The target was a MIP18 family-like domain-containing protein from Pentapetalae.

Target sequence: MLFGSLKQDLLVFIFLTFLNHVRDIKDPEHPYSLEELKVITEDAIEVDDNSSYVRVTFTPTVEHCSMATVIGLCLRVKLMRSLPQRYKVDIRVAPGTHATESAVNKQLNDKERVAAALENPNLVDMVDECLAPSYA

Starting nanobody, numbered sequentially rather than by an antibody scheme: EVQLVESGGGVVQPGGSLRLSCAASGFTYNPFFMYWYRQAAGIERELIASIFENGDTDYVDSVKGRFTISRDNSENTMYLQMNSLRAEDTGLYYCATDLFERRGIETVWGQGTLVTVSS

The predicted pose of the binder on its target:
């Protein structure tokens, strides 16, 4: 209890570090970043550094499974490349798209399904194009 | 050229059943999601069911328990088994999928097959 204020400052710093990794990712269908379109907001990132765990909940600009899949893969690939190997990454579509949300969430959080998705070279090219501005 | 062709639509009484088919051709890679949409007169198309490459499915509440989507990857065909049909299920039924292109996501549609539920 003695260091509640210091603990909060450390959590804010860790949170901003994760946000900085993803904020400049380009939306697959719009010439704007995920942050600019409010696909990603500060409130949507949950970090537990003690457990080496991050959850990113995002709101796609359209309610297509394929659009959400591309955005989710961009987030997952960027975080996996940018974070220590010990980190568990949990990517979720924001609630409210019942017909597509469950399937997309299952795909994004299953390593074998993610690996299978990334065998499609057109999808890989699209992901790489979206990520490019975030490495600048 | 990627093409989707629906079939199996027709006229049926309330409580009846129909099975729709969607024949797909021209894909280099199996699509992740295939969809059934329906469109009643004067309203926008609505997504009613989706099926993922591994067979996982999702449905909107209005058809859940009555409709079953399935796919046969060896025949490149998707199906929609519709049971306990109601008048409100009347409409034009489309199969659809998305292609991942360098310029973005492109949705490919079939021509639609008409389902009429009337007494």
């Amino acid at each position: 209890m003695l260091f509640g204020s210091l603990k909060q400052d450390l959590l804010v710093f860790i949170f901003l570090t994760f946000l900085n990794h993803v904020r400049d990712i380009k939306d697959p269908e719009h010439p704007y970043s995920l942050e600019e379109l409010k696909v990603i907001t500060e409130d949507a990132i949950e970090v537990d550094d003690n457990s080496s765990y991050v959850r990113v909940t995002f709101t796609p600009t359209v309610e297509h499974c394929s659009m959400a899949t591309v955005i989710g893969l961009c987030l997952r690939v960027k975080l996996m490349r940018s974070l220590p190997q010990r980190y568990k990454v949990d990517i979720r579509v924001a609630p409210g798209t019942h017909a597509t949300e469950s399937a997309v969430n299952k795909q994004l959080n299953d390593k074998e399904r993610v690996a299978a998705a990334l065998e499609n070279p057109n999808l890989v090219d699209m992901v790489d194009e979206c990520l490019a501005p975030s490495y600048a | 050229e990627v093409q989707l062709v629906e079939s199996g639509g027709g006229v049926v009484q309330p409580g009846g059943s129909l099975r729709l088919s969607c024949a797909a051709s021209g894909f280099t890679y199996n699509p992740f999601f295939m969809y059934w949409y329906r469109q009643a007169a004067g309203i926008e198309r609505e997504l009613i069911a989706s099926i993922f490459e591994n067979g996982d499915t999702d449905y909107v509440d209005s058809v859940k328990g009555r409709f079953t989507i399935s796919r046969d990857n060896s025949e490149n065909t998707m199906y929609l088994q519709m049971n306990s049909l109601r008048a409100e299920d009347t409409g034009l039924y489309y199969c659809a999928t998305d292609l991942f292109e360098r310029r973005g996501i492109e949705t490919v549609w079939g021509q639609g097959t008409l389902v009429t539920v009337s007494s």

Binding was never measured, and every structure and outcome described here is a computational prediction.

## Mutant 1

The nanobody first received Phe32Tyr + Phe33Ile + Glu101Thr. Phe32 had rested against target Ala117 and Leu123, and Phe33 against target Cys65, Ala103 and Val104, while Glu101 only grazed target Met126.

Predicted binding was much stronger, and this mutant became the working design. Tyr32 kept the ring's contacts and added target Thr69, Ile33 retained only Cys65, and Thr101 stayed marginal. Binder Asn30 and Glu53 gained hydrogen bonds to target Asn120, as did binder Asn54 to target Gln107, although binder Tyr29 left Asn120 and the Phe100 backbone lost its bond to target Asn122. A smaller residue at 33 beside a longer one at 32 may have let the loops settle more closely.

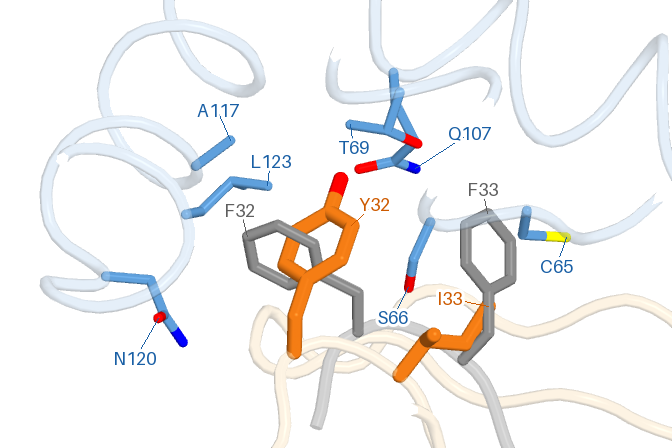
Phe32Tyr + Phe33Ile near target Cys65, Thr69, Ala117 and Leu123, with old side chains in gray, new ones in orange and target residues in blue. The close-ups each come from a single predicted structure, whose polar contacts are dashed; the text counts only contacts that most of the models share.

## Mutant 2

Asp56Ile + Asp98Thr removed two carboxylates. Asp56 had formed a salt bridge with target Arg113 and a hydrogen bond to target Gln107, and Asp98 had hydrogen-bonded to target Ser66.

The pair was predicted to be very harmful and was dropped. The nanobody could not be placed reliably, so new contacts were unknown. Isoleucine can make neither of Asp56's polar interactions, which plausibly contributed.

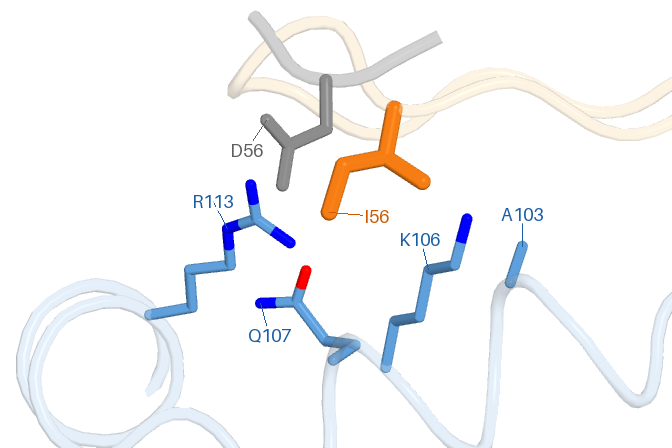
Asp56Ile beside target Lys106, Gln107 and Arg113.

## Mutant 3

Phe100Leu + Thr107Arg altered CDR3. Phe100 had lain against target Asn122, Leu123 and Met126, whereas binder Thr107 just reached target His64.

Predicted binding was greatly reduced, and the working design stood. No dependable complex emerged. Leucine may have covered the largely nonpolar patch less fully than a ring, or the bulky arginine may have interfered.

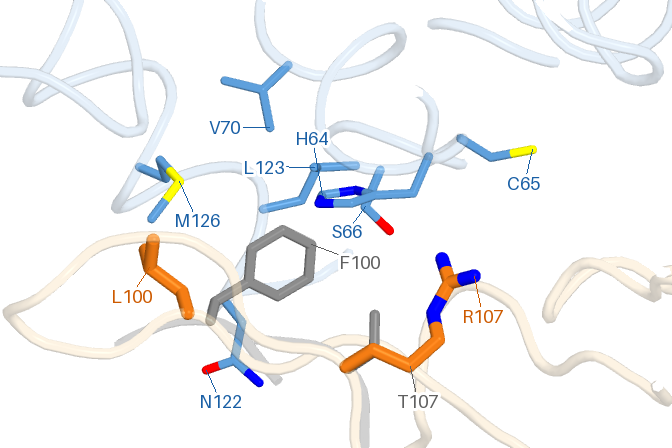
Phe100Leu + Thr107Arg, overlaid on the working design's pose, with target His64, Leu123 and Met126.

## Mutant 4

Tyr29Ser + Tyr35Phe + Phe100Met changed three aromatic residues. Tyr29 had contacted target Pro121, Tyr35 target Cys65, and Phe100 the target patch around Leu123.

This mutant was expected to be a far weaker binder and was set aside, its position on the target uncertain. Aromatic rings often stack well on proline, which serine cannot imitate, but losing the Tyr35 hydroxyl or the Phe100 ring could equally have mattered.

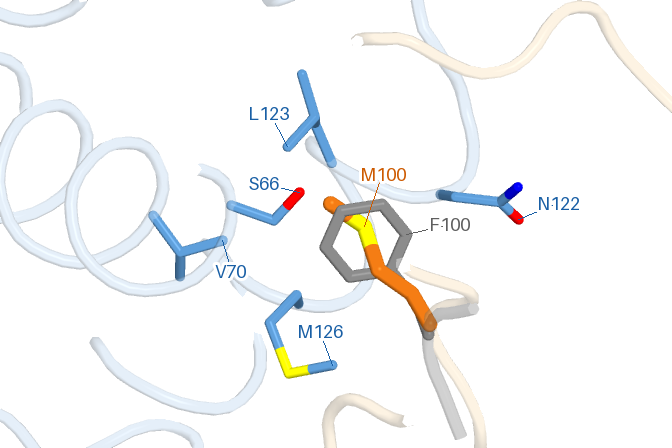
Phe100Met with target Val70, Leu123 and Met126.

## Mutant 5

In Glu53Asp + Asp98Lys, both original residues had made hydrogen bonds, Glu53 to target Asn120 and Asp98 to target Ser66.

Predicted binding was much weaker, and neither change was kept. No trustworthy arrangement was found. The shorter aspartate might have fallen short of Asn120, while lysine put a long, positive hydrogen-bond donor where a compact acceptor had been.

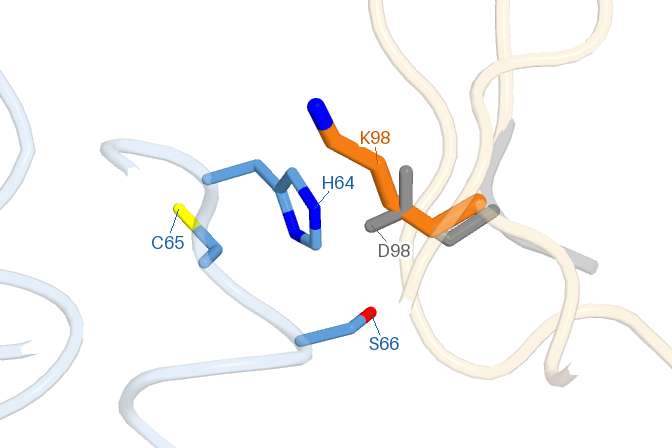
Asp98Lys, overlaid on the working design's pose, near target His64, Cys65 and Ser66.

## Mutant 6

Tyr29Ile + Phe52His replaced the ring beside target Pro121 and the ring lying on target Ala103 and Gln107, respectively.

The combination was predicted to be strongly harmful and was discarded. With the binding mode unresolved, the reason remained tentative: isoleucine lacks a flat face, and histidine is smaller and more polar than phenylalanine.

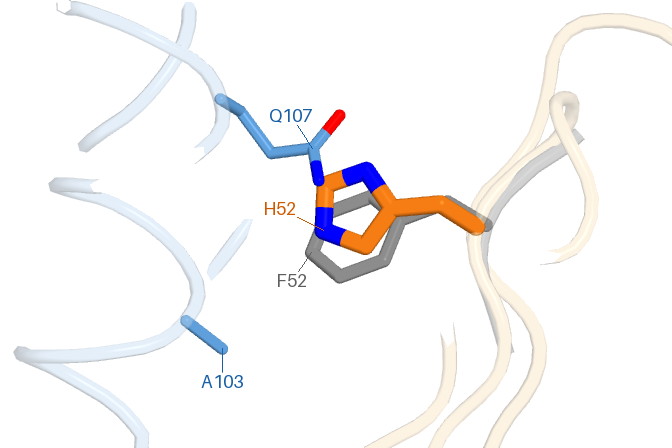
Phe52His, overlaid on the working design's pose, beside target Ala103 and Gln107.

## Mutant 7

Next came Asn54Gly + Thr101Gln. Asn54 had hydrogen-bonded to target Gln107, and Thr101 had brushed target Met126.

Predicted binding was improved, and the mutant became the working design. Gly54 only skimmed target Arg113, and Gln101 remained peripheral. The gains lay nearby, where binder Phe52 reached target Val104 and binder Asp56 added a salt bridge to target Lys106. Glycine's small size and backbone freedom may have let CDR2 seat better, outweighing the loss of the Asn54 bond and of the bonds from binder Asn30 and Glu53 to target Asn120. A contribution from Gln101 could not be excluded.

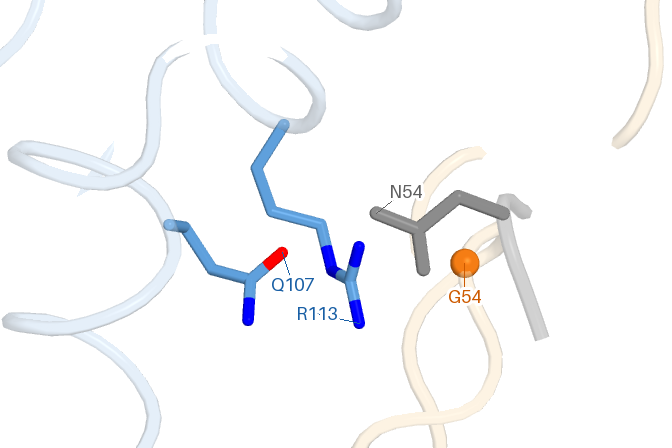
Asn54Gly near target Gln107 and Arg113.

## Mutant 8

Thr57Ala + Arg103Pro changed Thr57, which had lightly touched target Ala103, and binder Arg103, which had no consistent partner.

Predicted binding was essentially unchanged, and the working design stayed as it was. Ala57 and Pro103 were as little engaged as their predecessors, although binder Asp58 gained a hydrogen bond to the backbone of target Ala103. Both positions probably tolerated change because their side chains contributed little to the interface.

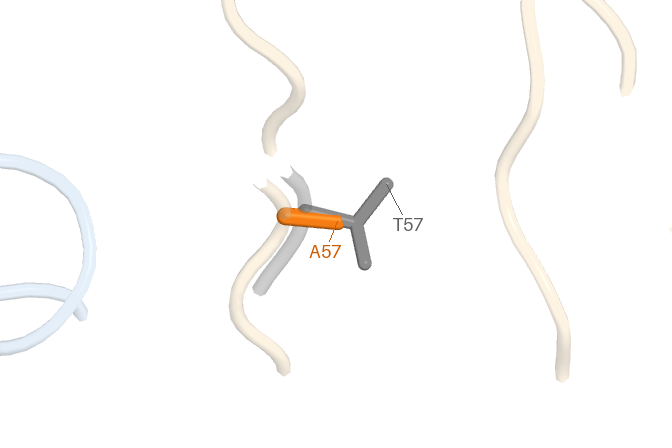
Thr57Ala, with no target residue near enough to be drawn.

## Mutant 9

Phe52Ile + Gly104Trp removed one aromatic side chain and introduced another. Phe52 had covered target Ala103, Val104 and Gln107, while binder Gly104 grazed target Pro28, Glu29 and Met126.

The mutant was expected to be a much weaker binder and was not retained. Trp104 leaned on target Glu29, and binder Leu47 and Ile105 reached target Thr100 and His64, respectively. However, Ile52 scarcely met Gln107, and binder Asp56 lost its links to target Lys106 and Gln107. The new contacts apparently could not compensate for a loosened CDR2.

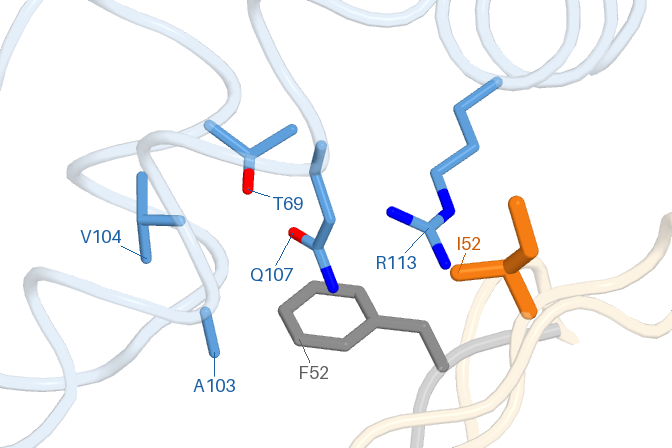
Phe52Ile with target Ala103, Val104 and Gln107.

## Mutant 10

Tyr32Thr + Asp98Thr placed threonine at two sites. Tyr32 had nestled among target Thr69, Ala117 and Leu123, and Asp98 by now hydrogen-bonded to target His64 as well as Ser66.

Predicted binding was sharply reduced, with no reliable placement, and the changes were dropped. Threonine was probably too short to fill the tyrosine's space, and its neutral hydroxyl may have substituted poorly for a carboxylate.

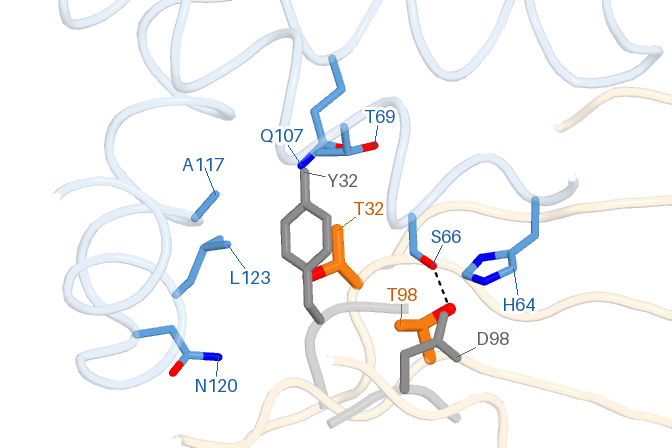
Tyr32Thr + Asp98Thr near target His64, Ser66, Thr69, Ala117 and Leu123.

## Mutant 11

Tyr29Leu + Gly54Glu exchanged the tyrosine on target Pro121 and the glycine just within reach of target Arg113.

The pair was predicted to be very harmful and was left behind. Although glutamate might have paired with Arg113, no credible complex formed to show it. Position 54 may have had little room for a side chain, or leucine may have matched the proline less well than a ring.

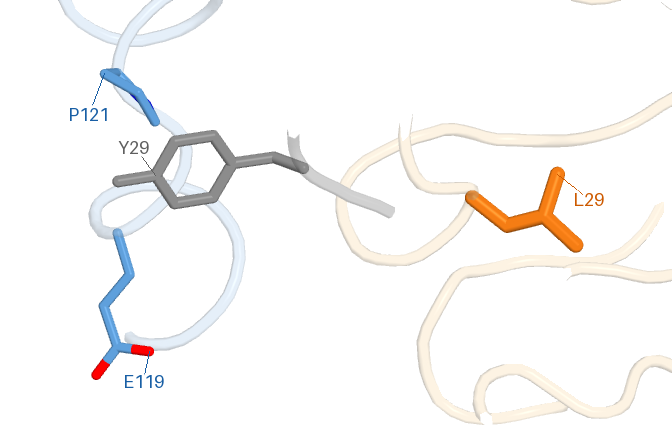
Tyr29Leu, overlaid on the working design's pose, beside target Glu119 and Pro121.

## Mutant 12

In Tyr35Glu + Gly104Ile + Ile105Asp, Tyr35 had touched target Cys65, and Gly104 had sat at the rim near target Glu29. Ile105 had contacted target Ser66, Met67 and Met126, its backbone hydrogen-bonding to Glu29.

Predicted binding was far weaker, and the working design was retained. The mutant docked differently, with Glu35 close to the like-charged target Asp110, Asp105 against target Lys111, and Ile104 lacking a steady partner. The cost of burying carboxylates against cysteine and methionine probably disfavored the original orientation.

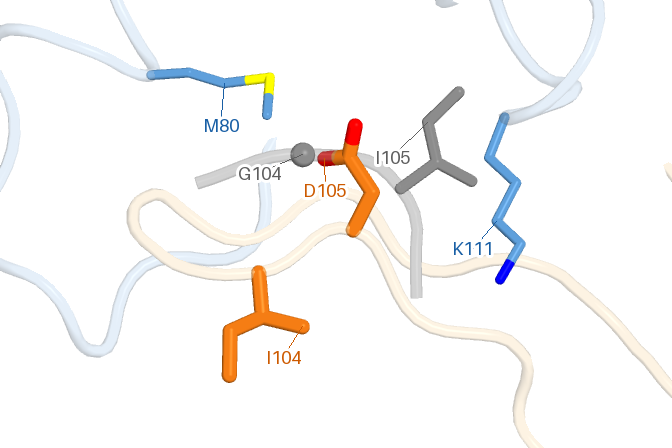
Gly104Ile + Ile105Asp with target Met80 and Lys111, the working design overlaid on the mutant's pose.

## Mutant 13

Tyr32Thr + Gly54Pro replaced the tyrosine among target Thr69, Ala117 and Leu123 and the glycine near target Arg113.

This mutant was expected to be a much weaker binder and was discarded. Thr32 traded the ring's packing for a hydrogen bond to target Asn120. Pro54 and binder Asp56 pressed against Arg113, and binder Ile33 reached target Ser66, but Asp56 lost its bond to target Gln107. The added contacts seemingly did not repay the missing ring, and proline may also have constrained CDR2.

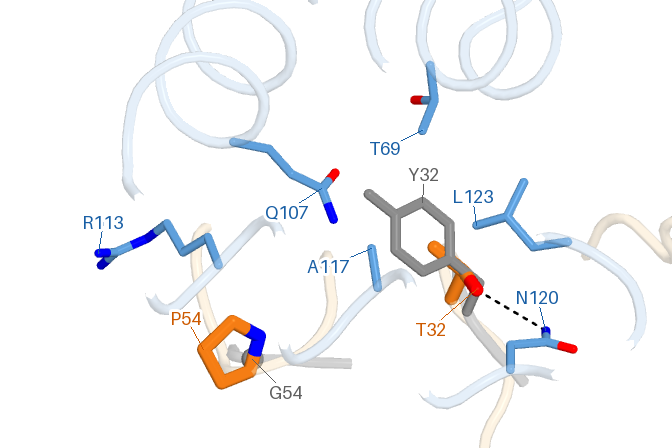
Tyr32Thr + Gly54Pro near target Thr69, Arg113, Asn120 and Leu123.

## Mutant 14

Phe52Tyr + Asp98Thr added a hydroxyl to the ring on target Ala103, Val104 and Gln107, and replaced the aspartate bonded to target His64 and Ser66.

Predicted binding was greatly reduced, the docking was uncertain, and neither change was kept. Every mutant containing Asp98Thr had fared similarly, which cast suspicion on that change but left the effect of Tyr52 unknown.

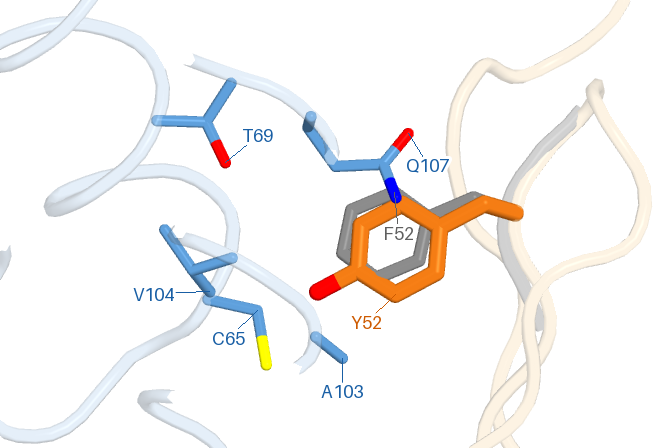
Phe52Tyr, overlaid on the working design's pose, with target Ala103, Val104 and Gln107.

## Mutant 15

Tyr29Asn + Asn30Pro + Tyr35Asn reworked CDR1. Tyr29 had rested on target Pro121 and Tyr35 on target Cys65, while Asn30 grazed target Asn120.

The set was predicted to be highly harmful and was not adopted. The nanobody shifted, leaving Asn29 only brushing target Pro121 and Asn122, Pro30 marginal at Asn120, and Asn35 without a lasting contact. Small polar amides probably could not replace the tyrosines' broad surfaces.

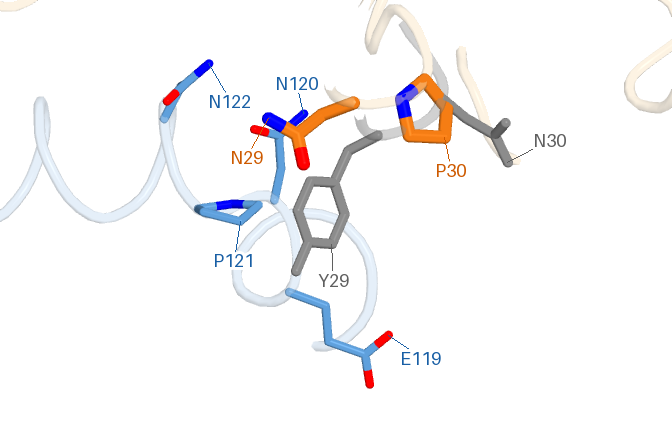
Tyr29Asn + Asn30Pro beside target Asn120, Pro121 and Asn122.

## Mutant 16

Asp56Glu + Asp98Gly + Arg102Glu altered three charged residues. Asp56 had bridged target Lys106 and Arg113 and bonded to target Gln107. Asp98 had engaged target His64 and Ser66, and Arg102 had formed a salt bridge with target Glu129.

Predicted binding was much weaker, with no well-defined complex, and the working design stood. Each change offered a possible cause: Glu56 lengthened a closely engaged side chain, Gly98 removed one, and Glu102 could have repelled Glu129.

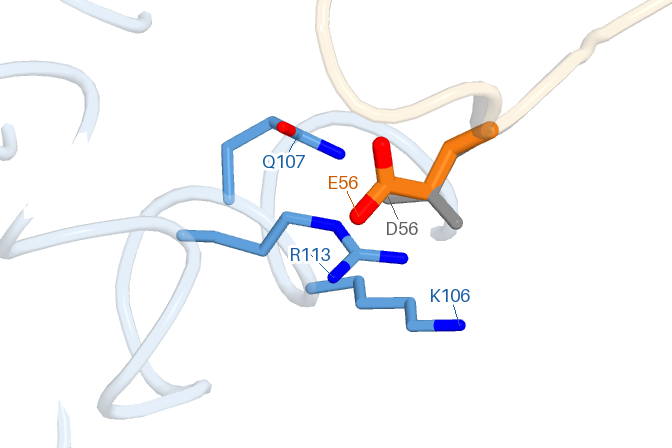
Asp56Glu, overlaid on the working design's pose, near target Lys106, Gln107 and Arg113.

## Mutant 17

In Tyr29Met + Asp58Gly, the tyrosine had lain against target Pro121 and the aspartate against target Thr100.

The mutant was expected to be a far weaker binder and was dropped. It could not be positioned with confidence, so its contacts offered no explanation. The result matched those of the other mutants lacking Tyr29, although glycine at 58 might also have loosened the edge of CDR2.

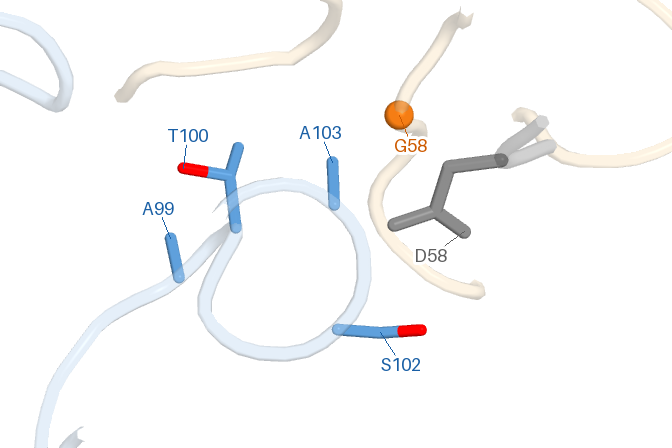
Asp58Gly near target Ala99, Thr100 and Ala103.

## The final design and what the target favored

The best design was mutant 7, which carried Phe32Tyr + Phe33Ile + Asn54Gly + Glu101Gln relative to the starting nanobody. Its predicted binding was much stronger than at the start, although the modelled interface was only moderately certain.

Final sequence: EVQLVESGGGVVQPGGSLRLSCAASGFTYNPYIMYWYRQAAGIERELIASIFEGGDTDYVDSVKGRFTISRDNSENTMYLQMNSLRAEDTGLYYCATDLFQRRGIETVWGQGTLVTVSS

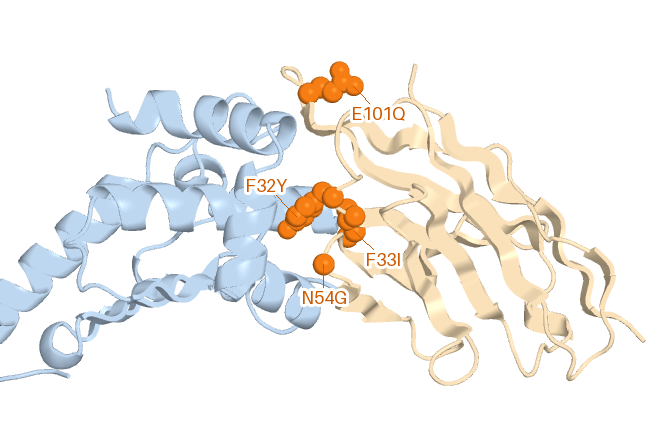
The final complex, with the target in pale blue, the binder in pale orange and side chains that differ from the start as orange spheres.

Because changes were always made in groups, the preference at any one position remained an inference. The predictions favored aromatic binder residues over the target's nonpolar patches: Tyr29 on Pro121, Tyr32 among Thr69, Ala117 and Leu123, Tyr35 on Cys65, Phe52 on Ala103 and Val104, and Phe100 against Val70, Leu123 and Met126. Aliphatic side chains completed this surface, with Ile33 at target Cys65 and Ile105 at target Met67 and Met126.

They also favored short carboxylates at binder positions 56, facing target Lys106, Gln107 and Arg113, and 98, facing target His64 and Ser66, together with a positive residue at 102 opposite target Glu129 and glycine at 54. Binder positions 57 and 103 tolerated the changes tried. The predictions argued against replacing the rings at 29, 32, 35, 52 or 100 with smaller or nonaromatic side chains, putting charge at 35 or 105, and disturbing Asp56 or Asp98.